Design review: a 90-residue minibinder against an AlgP family protein

This site poses a mixed chemical problem. Its surface is built from helices, where leucines and alanines sit among lysines, arginine, glutamates and an aspartate. A binder must cover the greasy patches without burying charges that lack partners, and it must fit closely where the target offers only glycine or alanine. The target is an AlgP family protein from Pseudomonadaceae, possibly one domain of it. Structures and binding effects alike were computed, never measured in a laboratory.

Target sequence: MSAKKSKKAVPTPLHLLQQLSQSLLEHLDDACTQALADAEKLLAKLEKQRGKAQDKLHGAHGKLQAAAAAGKAKAQSKARKGIDELEGLLSALEDRQAETRVYIVQLKKDAQQSLKLAQGVEKVKEAADKALDA

Starting binder sequence: MEELFRRARERGDFSEFLDELIREFRELGFSERSIRTLERARENARSISAAGVAQTLAEIINEIGVSGLSPRQRRFYNRVADEVFDVILN

In silico complex, binder last:
Amino acid sequence: MSAKKSKKAVPTPLHLLQQLSQSLLEHLDDACTQALADAEKLLAKLEKQRGKAQDKLHGAHGKLQAAAAAGKAKAQSKARKGIDELEGLLSALEDRQAETRVYIVQLKKDAQQSLKLAQGVEKVKEAADKALDA
Amino acid sequence: MEELFRRARERGDFSEFLDELIREFRELGFSERSIRTLERARENARSISAAGVAQTLAEIINEIGVSGLSPRQRRFYNRVADEVFDVILN
Repeated sequence: MSAKKSKKAVPTPLHLLQQLSQSLLEHLDDACTQALADAEKLLAKLEKQRGKAQDKLHGAHGKLQAAAAAGKAKAQSKARKGIDELEGLLSALEDRQAETRVYIVQLKKDAQQSLKLAQGVEKVKEAADKALDA
Repeated sequence: MEELFRRARERGDFSEFLDELIREFRELGFSERSIRTLERARENARSISAAGVAQTLAEIINEIGVSGLSPRQRRFYNRVADEVFDVILN
């Protein structure tokens, strides 16, 4: 469906204000919603990766115990190296989770402030709507 | 960047991956401190492990904070980090 042709006339300053106010309200809503959704999805992904790394670490400790019981020095060294790498990976994942949680808190605060500002934009739009009807 | 990382891990040489990562970081305007952290890893590209690269990426986010990244920087960082972690964990 093509856009209405009436929007192609040279707009008055009041028509521009109406159009820009509506566009701003839509963009603010979309931006807040999308940013929070993306951050929550990331946090869920990080938790899944952390769980997988923890499971691998548990398995690596089991391999170390078995190698130690069997007196297999090469297997012990390999298992210990694997444990060291997985502990580093877990630390990195936990750091990313912590930073993502901080970011989500800031997004929620920003969203609250944006909603208060949007009330002002809504009043401007309503005033423009009324002026155009007069 | 996933394929570069896979090849680097198989070959034990992260030079190509880190060169490309540094180039992208510069283009996207990451801080000089972040670039230096990657350059230190680049100096050890034939001895660093795949987990070491993941830890280097985590050091960068600890230094900046997610709030300190632009949307473009954040999307790129998260995509590369997810690729690196997935390759290591799978």

In the starting model, the binder's fourth helix ran along the target's E85, G88, A92 and D95, with A51, Q55, A58 and N62 facing them. V66, in the following loop, lay against E99 and Y103. The fifth helix supplied R74, hydrogen-bonded to Y103; N78 and D82, both engaging R96; D86, paired with K45 and Q49; and the hydrophobic F85, I88 and L89. Binder L89 sat among target Q49, K52, A53, K56 and L89. Each trial below changed the running best design, called the template.

Trial 1. The replacement was A to V at position 81, in the binder's fifth helix. It was predicted to be deleterious, so the template stayed as it was. Alanine had made only slight contact with target R96, while valine rested firmly against it. Elsewhere, binder R74 lost its hydrogen bond to Y103. The added bulk may have cost more in the surrounding fit than its new contact returned.

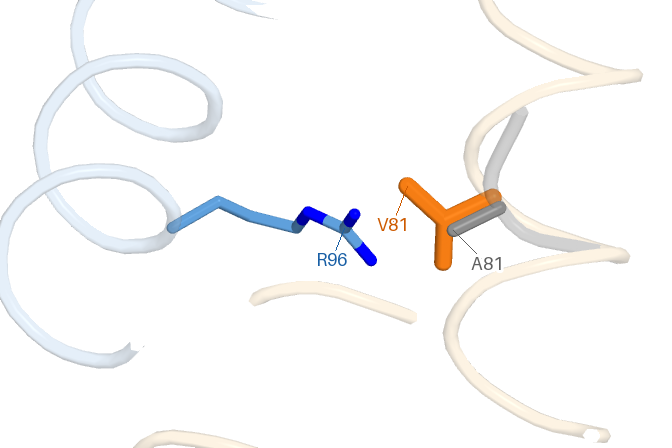
Close-up of A81V beside target R96, with the old side chain gray, the new one orange and the target blue. These views use one predicted model apiece and draw its polar contacts as dashes; the discussion ignores those that don't recur across predictions.

Trial 2. Next came Q to G at position 55, in the fourth helix. The prediction was again deleterious, and the template was retained. Glutamine had lain against target G88; glycine, with no side chain, kept no steady contact with the target. Loss of that coverage is the likely reason, and glycine also tends to loosen a helix.

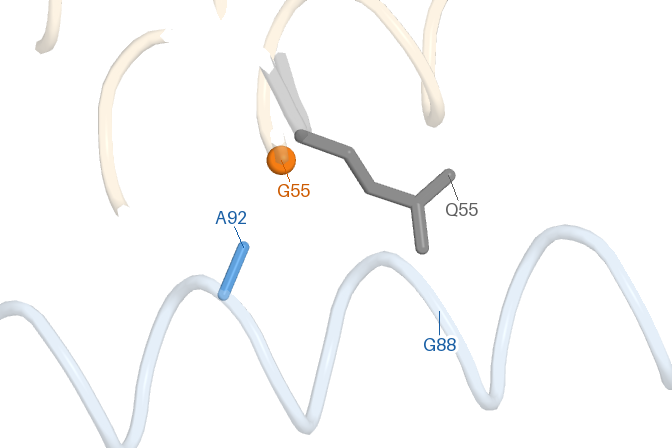
Close-up of Q55G, with target G88 and A92 drawn.

Trial 3. The same position was then changed from Q to D. This replacement too was predicted to be deleterious and was not carried forward. Aspartate is shorter than glutamine and carries a negative charge, and in the model it also lost the contact with G88. Both variants at position 55 gave up the reach of glutamine, which probably matters here.

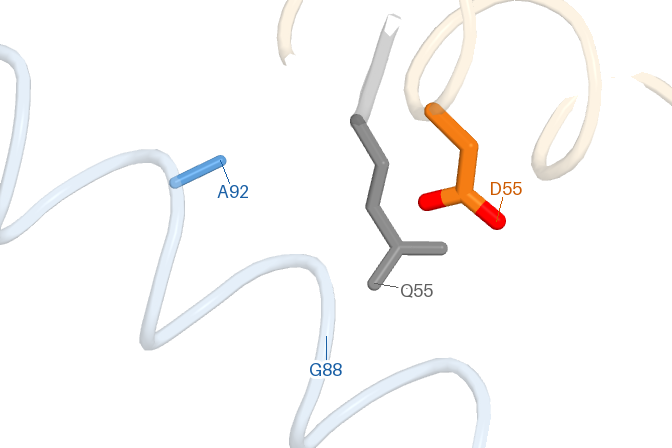
Close-up of Q55D, with target G88 and A92 drawn.

Trial 4. A to L at position 51 placed a larger hydrophobic side chain near the start of the fourth helix. It was predicted to be deleterious, leaving the template unchanged, even though its contacts grew. Alanine had touched only target E85, whereas leucine reached E85, G88 and L89. Meanwhile, binder Q55 lost its place against G88, which suggests that the larger side chain crowded its neighbor.

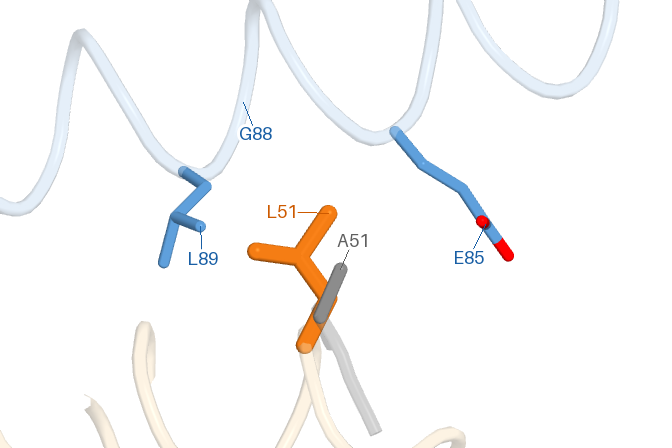
Close-up of A51L, with target E85, G88 and L89 drawn.

Trial 5. I to V at position 61, also in the fourth helix, was a trim of one carbon. Its predicted effect was neutral, and the template was kept. Isoleucine had made marginal contact with target R96 and E99; valine settled against E99 alone. The two side chains are similar in shape and greasiness, which fits the small difference.

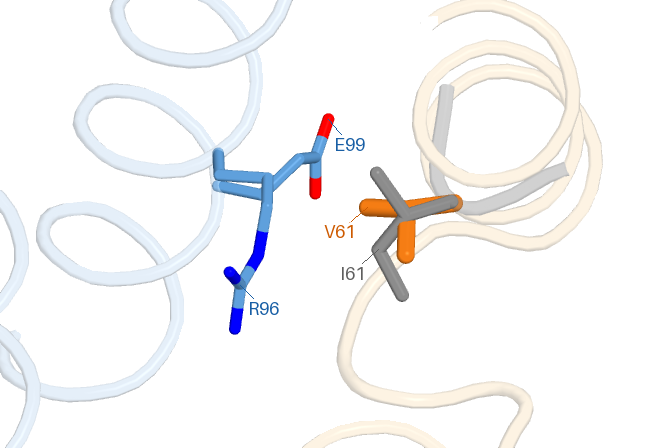
Close-up of I61V, with target R96 and E99 drawn.

Trial 6. At position 77 in the fifth helix, Y was replaced by W. The outcome was predicted to be strongly deleterious, and the template stood. Tyrosine had only grazed target R96, and tryptophan made no lasting contact at all. So small a loss does not account for so large a drop. Tryptophan's greater size may have disturbed the binder itself, but the contacts cannot confirm this.

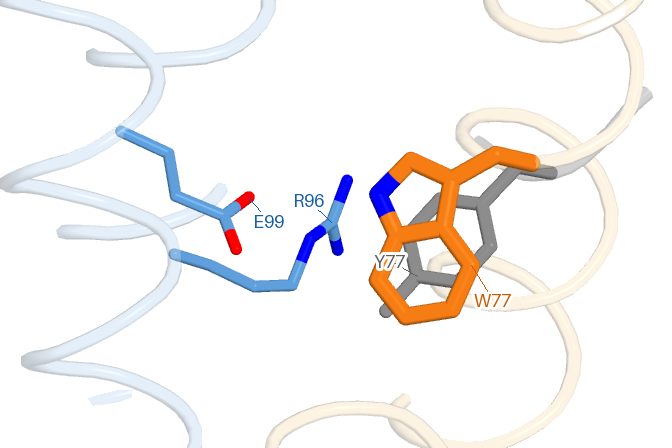
Close-up of Y77W, with target R96 and E99 drawn.

Trial 7. V to E at position 87 exchanged a hydrophobic side chain for a negatively charged one near the end of the fifth helix. It was predicted to be beneficial, and E87 entered the template. Neither side chain had a steady contact with the target, so the interface does not explain the gain. One possibility is that a charged residue simply suits an exposed position better than valine does.

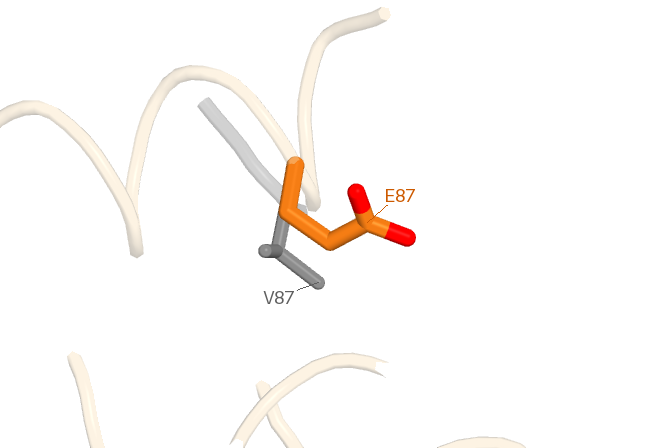
Close-up of V87E, where no target residue is close enough to be drawn.

Trial 8. N to R at position 78, in the middle of the fifth helix, introduced a long, positively charged side chain. The prediction was strongly deleterious, and N78 was kept. Asparagine had hydrogen-bonded to target R96; arginine lost that bond and lay against L42 instead. Losing a polar partner while bringing a second positive charge near R96 is a plausible cause.

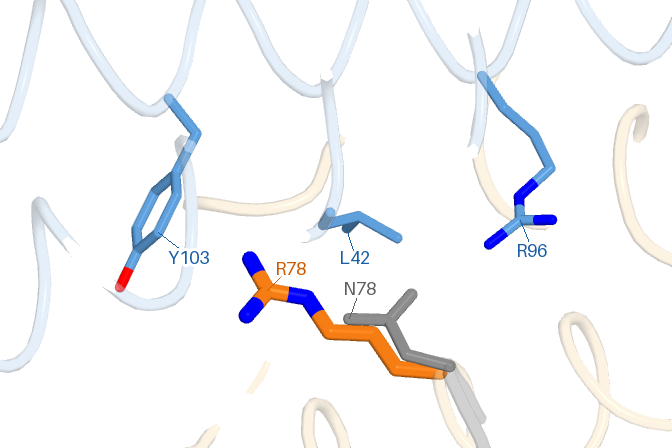
Close-up of N78R, with target L42, R96 and Y103 drawn.

Trial 9. V to L at position 66 lengthened a hydrophobic side chain in the loop between the fourth and fifth helices. This was predicted to be beneficial, and L66 joined E87 in the template. Valine had touched target E99 and Y103. Leucine kept both and added T100, while the backbone at position 66 now hydrogen-bonded to E99. Binder S67 also came to rest against Y103, and binder L89 against K52. The extra reach probably helped the loop sit closer.

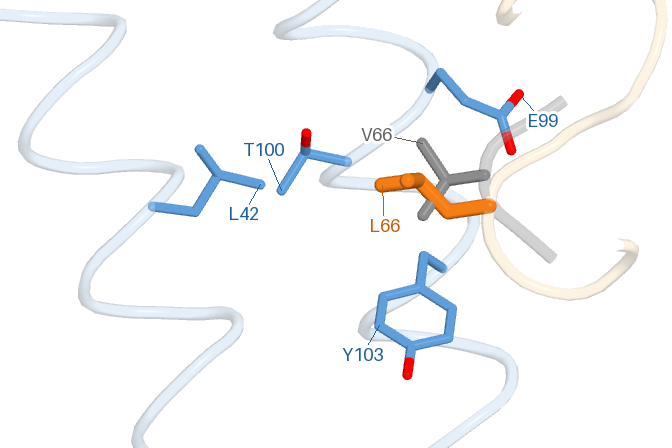
Close-up of V66L, with target L42, E99, T100 and Y103 drawn.

Trial 10. S to A at position 49, in the loop just before the fourth helix, removed a single hydroxyl group. It was predicted to be strongly deleterious, so the serine stayed. That serine had made only a glancing contact with target E85, and alanine made none. Binder D82 even gained a salt bridge with R96. The contacts do not explain the size of the loss; the hydroxyl may have had a role within the binder.

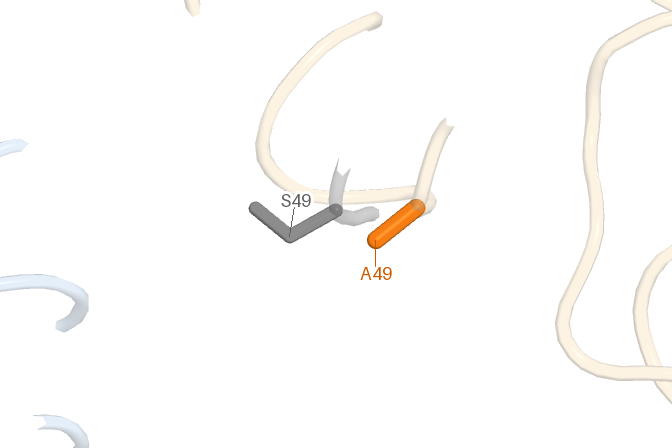
Close-up of S49A, with the old binder laid onto the new pose and no target residue close enough to be drawn.

Trial 11. Position 78 was revisited, this time with N to D. The replacement was predicted to be deleterious, and the template was unchanged. Asparagine now touched target L42 and R96 only lightly, and aspartate kept just the light touch on L42. Binder R74 also lost its hydrogen bond to Y103. A negative charge might have been expected to suit R96, so charge matching alone does not govern this position; a neutral polar group appears to fit better than either charge.

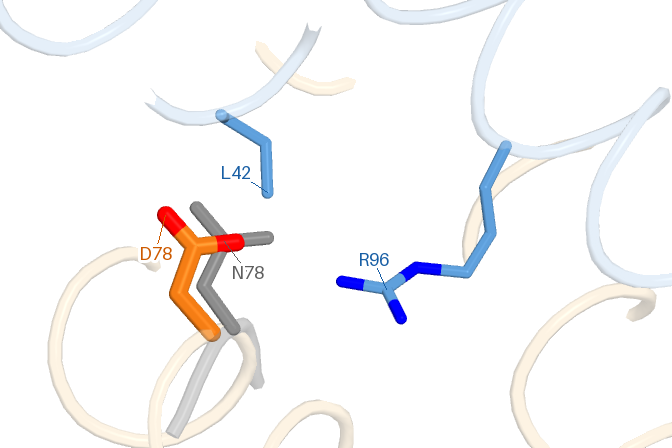
Close-up of N78D, with target L42 and R96 drawn.

Trial 12. R to Y at position 9, in the first helix, traded a positive charge for an aromatic ring. Its effect was predicted to be neutral, and R9 remained. Neither residue had a steady contact with the target. Elsewhere, binder S49 settled against E85, and D82 exchanged its salt bridge with K45 for one with R96. Those shifts may have roughly cancelled out.

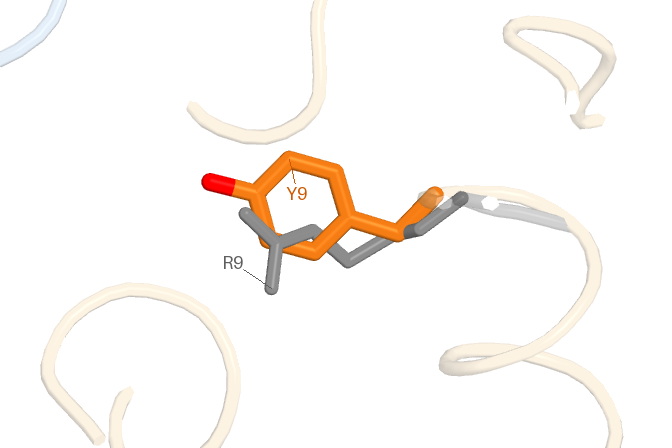
Close-up of R9Y in the template of that stage, where no target residue is close enough to be drawn.

Trial 13. A to L at position 54 added bulk to the fourth helix. It was predicted to be strongly deleterious and was not adopted. Alanine had only brushed target L89 and A92, while leucine pressed against both. N78 and A81 gained contacts too, but binder F85 lost A92 and R96, and D86 lost its salt bridge with K45. The larger side chain probably forced the helices into a poorer fit.

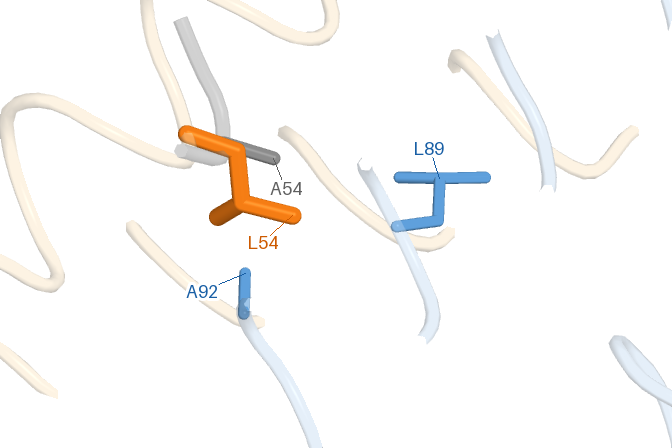
Close-up of A54L, with target L89 and A92 drawn.

Trial 14. L to M at position 66 tested another long hydrophobic side chain in the loop. The two were predicted to be equivalent, a neutral result, and leucine stayed in the template. Methionine kept the backbone hydrogen bond to target E99 and the contacts with E99 and Y103, losing only T100. Similar size and greasiness likely explain the tie.

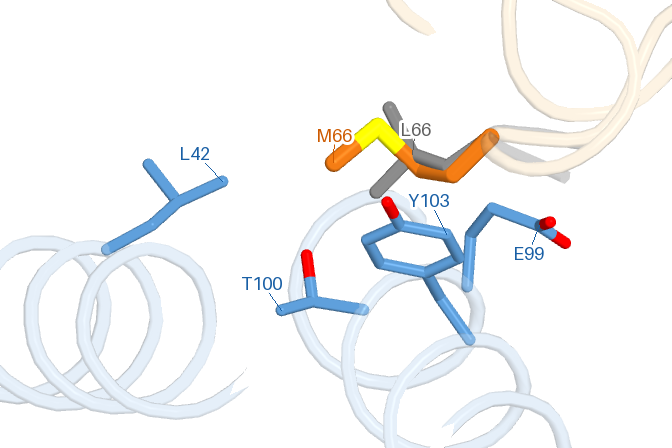
Close-up of L66M, with target L42, E99, T100 and Y103 drawn.

Trial 15. L to D at position 89, near the binder's C-terminus, put a negative charge in place of a hydrophobic side chain. The prediction was strongly deleterious, and L89 was retained. Leucine had nestled among target Q49, K52, A53, K56 and L89; aspartate held only K52, although the backbone hydrogen bond to K56 survived. The nearby lysines evidently did not make up for the lost hydrophobic contact.

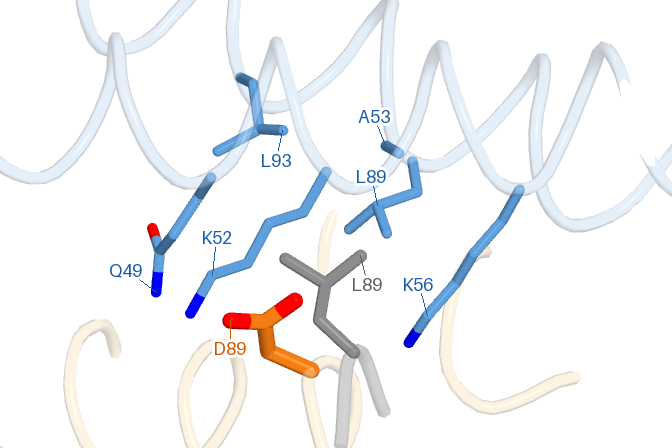
Close-up of L89D, with target Q49, K52, A53, K56, L89 and L93 drawn.

Trial 16. F to T at position 85 replaced a large aromatic ring in the fifth helix with a small polar side chain. It was predicted to be beneficial, and T85 was carried forward. Phenylalanine had covered target L89, A92, L93 and R96; threonine kept L89 and L93 and added Q49. Around it, binder R9 formed a salt bridge with E85, A51 reached G88, and N78 met L42. A smaller side chain may have let the neighboring residues settle closer.

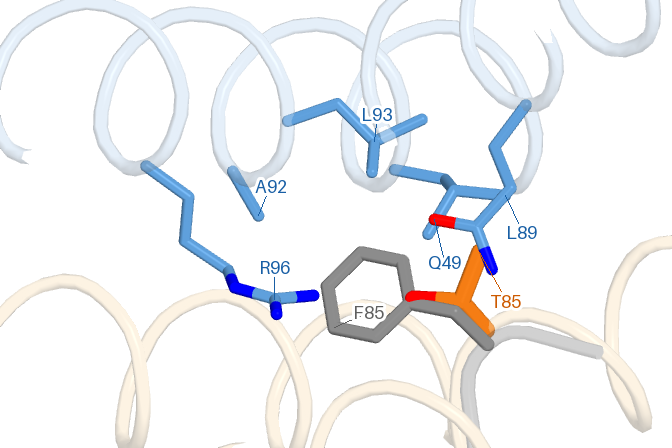
Close-up of F85T, with target Q49, L89, A92, L93 and R96 drawn.

Trial 17. R to Y at position 9 was tried again, now that R9 had a target partner. It was once more predicted to be neutral, and the arginine stayed. The salt bridge with target E85 gave way to a hydrogen bond and side-chain contact with the same residue. One kind of polar interaction seems to have stood in for the other.

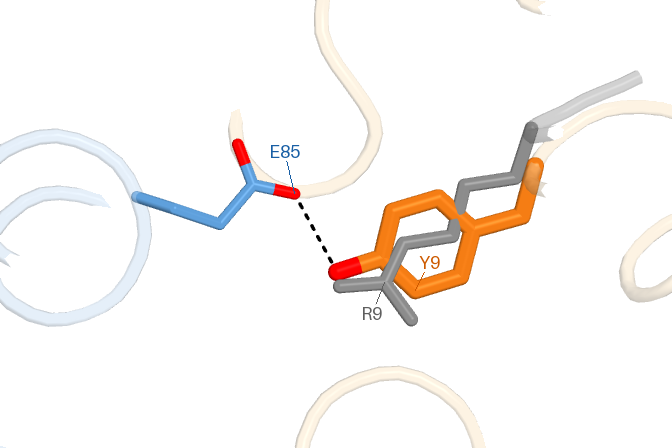
Close-up of R9Y in the later template, with target E85 drawn.

Trial 18. E to R at position 43, in the third helix, reversed a charge. The predicted effect was neutral, and the template did not change. Neither side chain had a steady contact with the target, which fits the lack of effect.

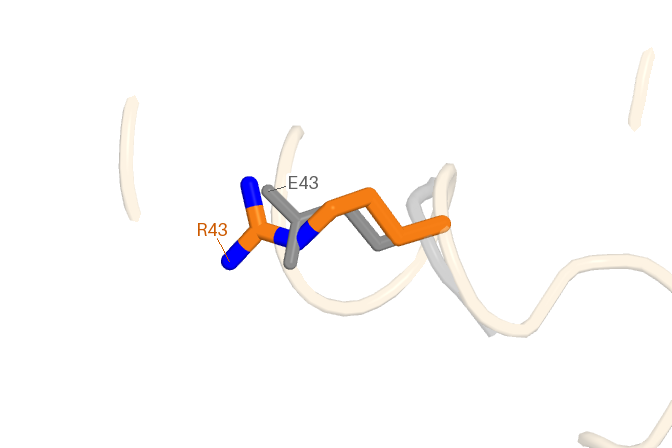
Close-up of E43R, where no target residue is close enough to be drawn.

Trial 19. R to S at position 11, in the first helix, removed a positive charge. This replacement was likewise predicted to be neutral, and R11 was kept. The position had no steady target contact before or after, so little change would be expected.

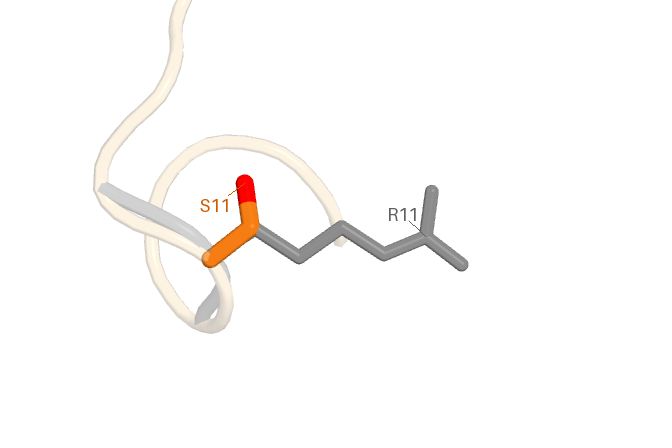
Close-up of R11S, where no target residue is close enough to be drawn.

The best design was therefore the template from trial 16, which carried V87E, V66L and F85T. It was predicted to be a far better binder than the start, with a confidently modelled interface.

Final binder sequence: MEELFRRARERGDFSEFLDELIREFRELGFSERSIRTLERARENARSISAAGVAQTLAEIINEIGLSGLSPRQRRFYNRVADEVTDEILN

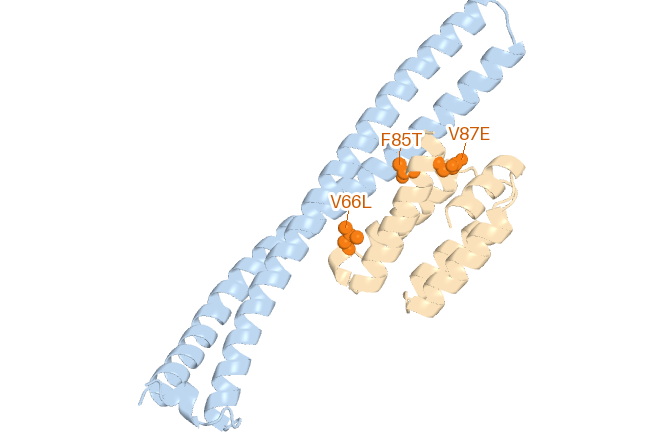
The whole final complex, with the target pale blue, the binder pale orange and the side chains that differ from the start shown as orange spheres.

What this target wants from a binder, as far as the predictions show, is close packing on its helices with polar groups placed at the edges. At position 66 they favor a long, flexible hydrophobic side chain beside target E99 and Y103: leucine improved on valine, and methionine matched it. At position 89 they favor leucine over aspartate, in a pocket lined by target Q49, K52, A53, K56 and L89. At position 85, threonine was preferred to phenylalanine, so more hydrophobic surface is not always better.

The fourth helix calls for small residues at 51 and 54, where leucine gained contacts but lost predicted binding, and for glutamine at 55, against target G88. On the fifth helix, alanine was preferred to valine at 81, and asparagine to either charged residue at 78. D82 and D86 supply polar partners for target K45, R96 and Q49, though neither was itself varied. Position 9 tolerates arginine or tyrosine near target E85.

Two cautions remain. S49 and Y77 are best left alone, although their contacts do not show why, and the benefit of glutamate at 87 is equally unexplained. Above all, the predictions advise against judging a replacement by its added contacts alone, because several that touched more of the target were still expected to bind less well.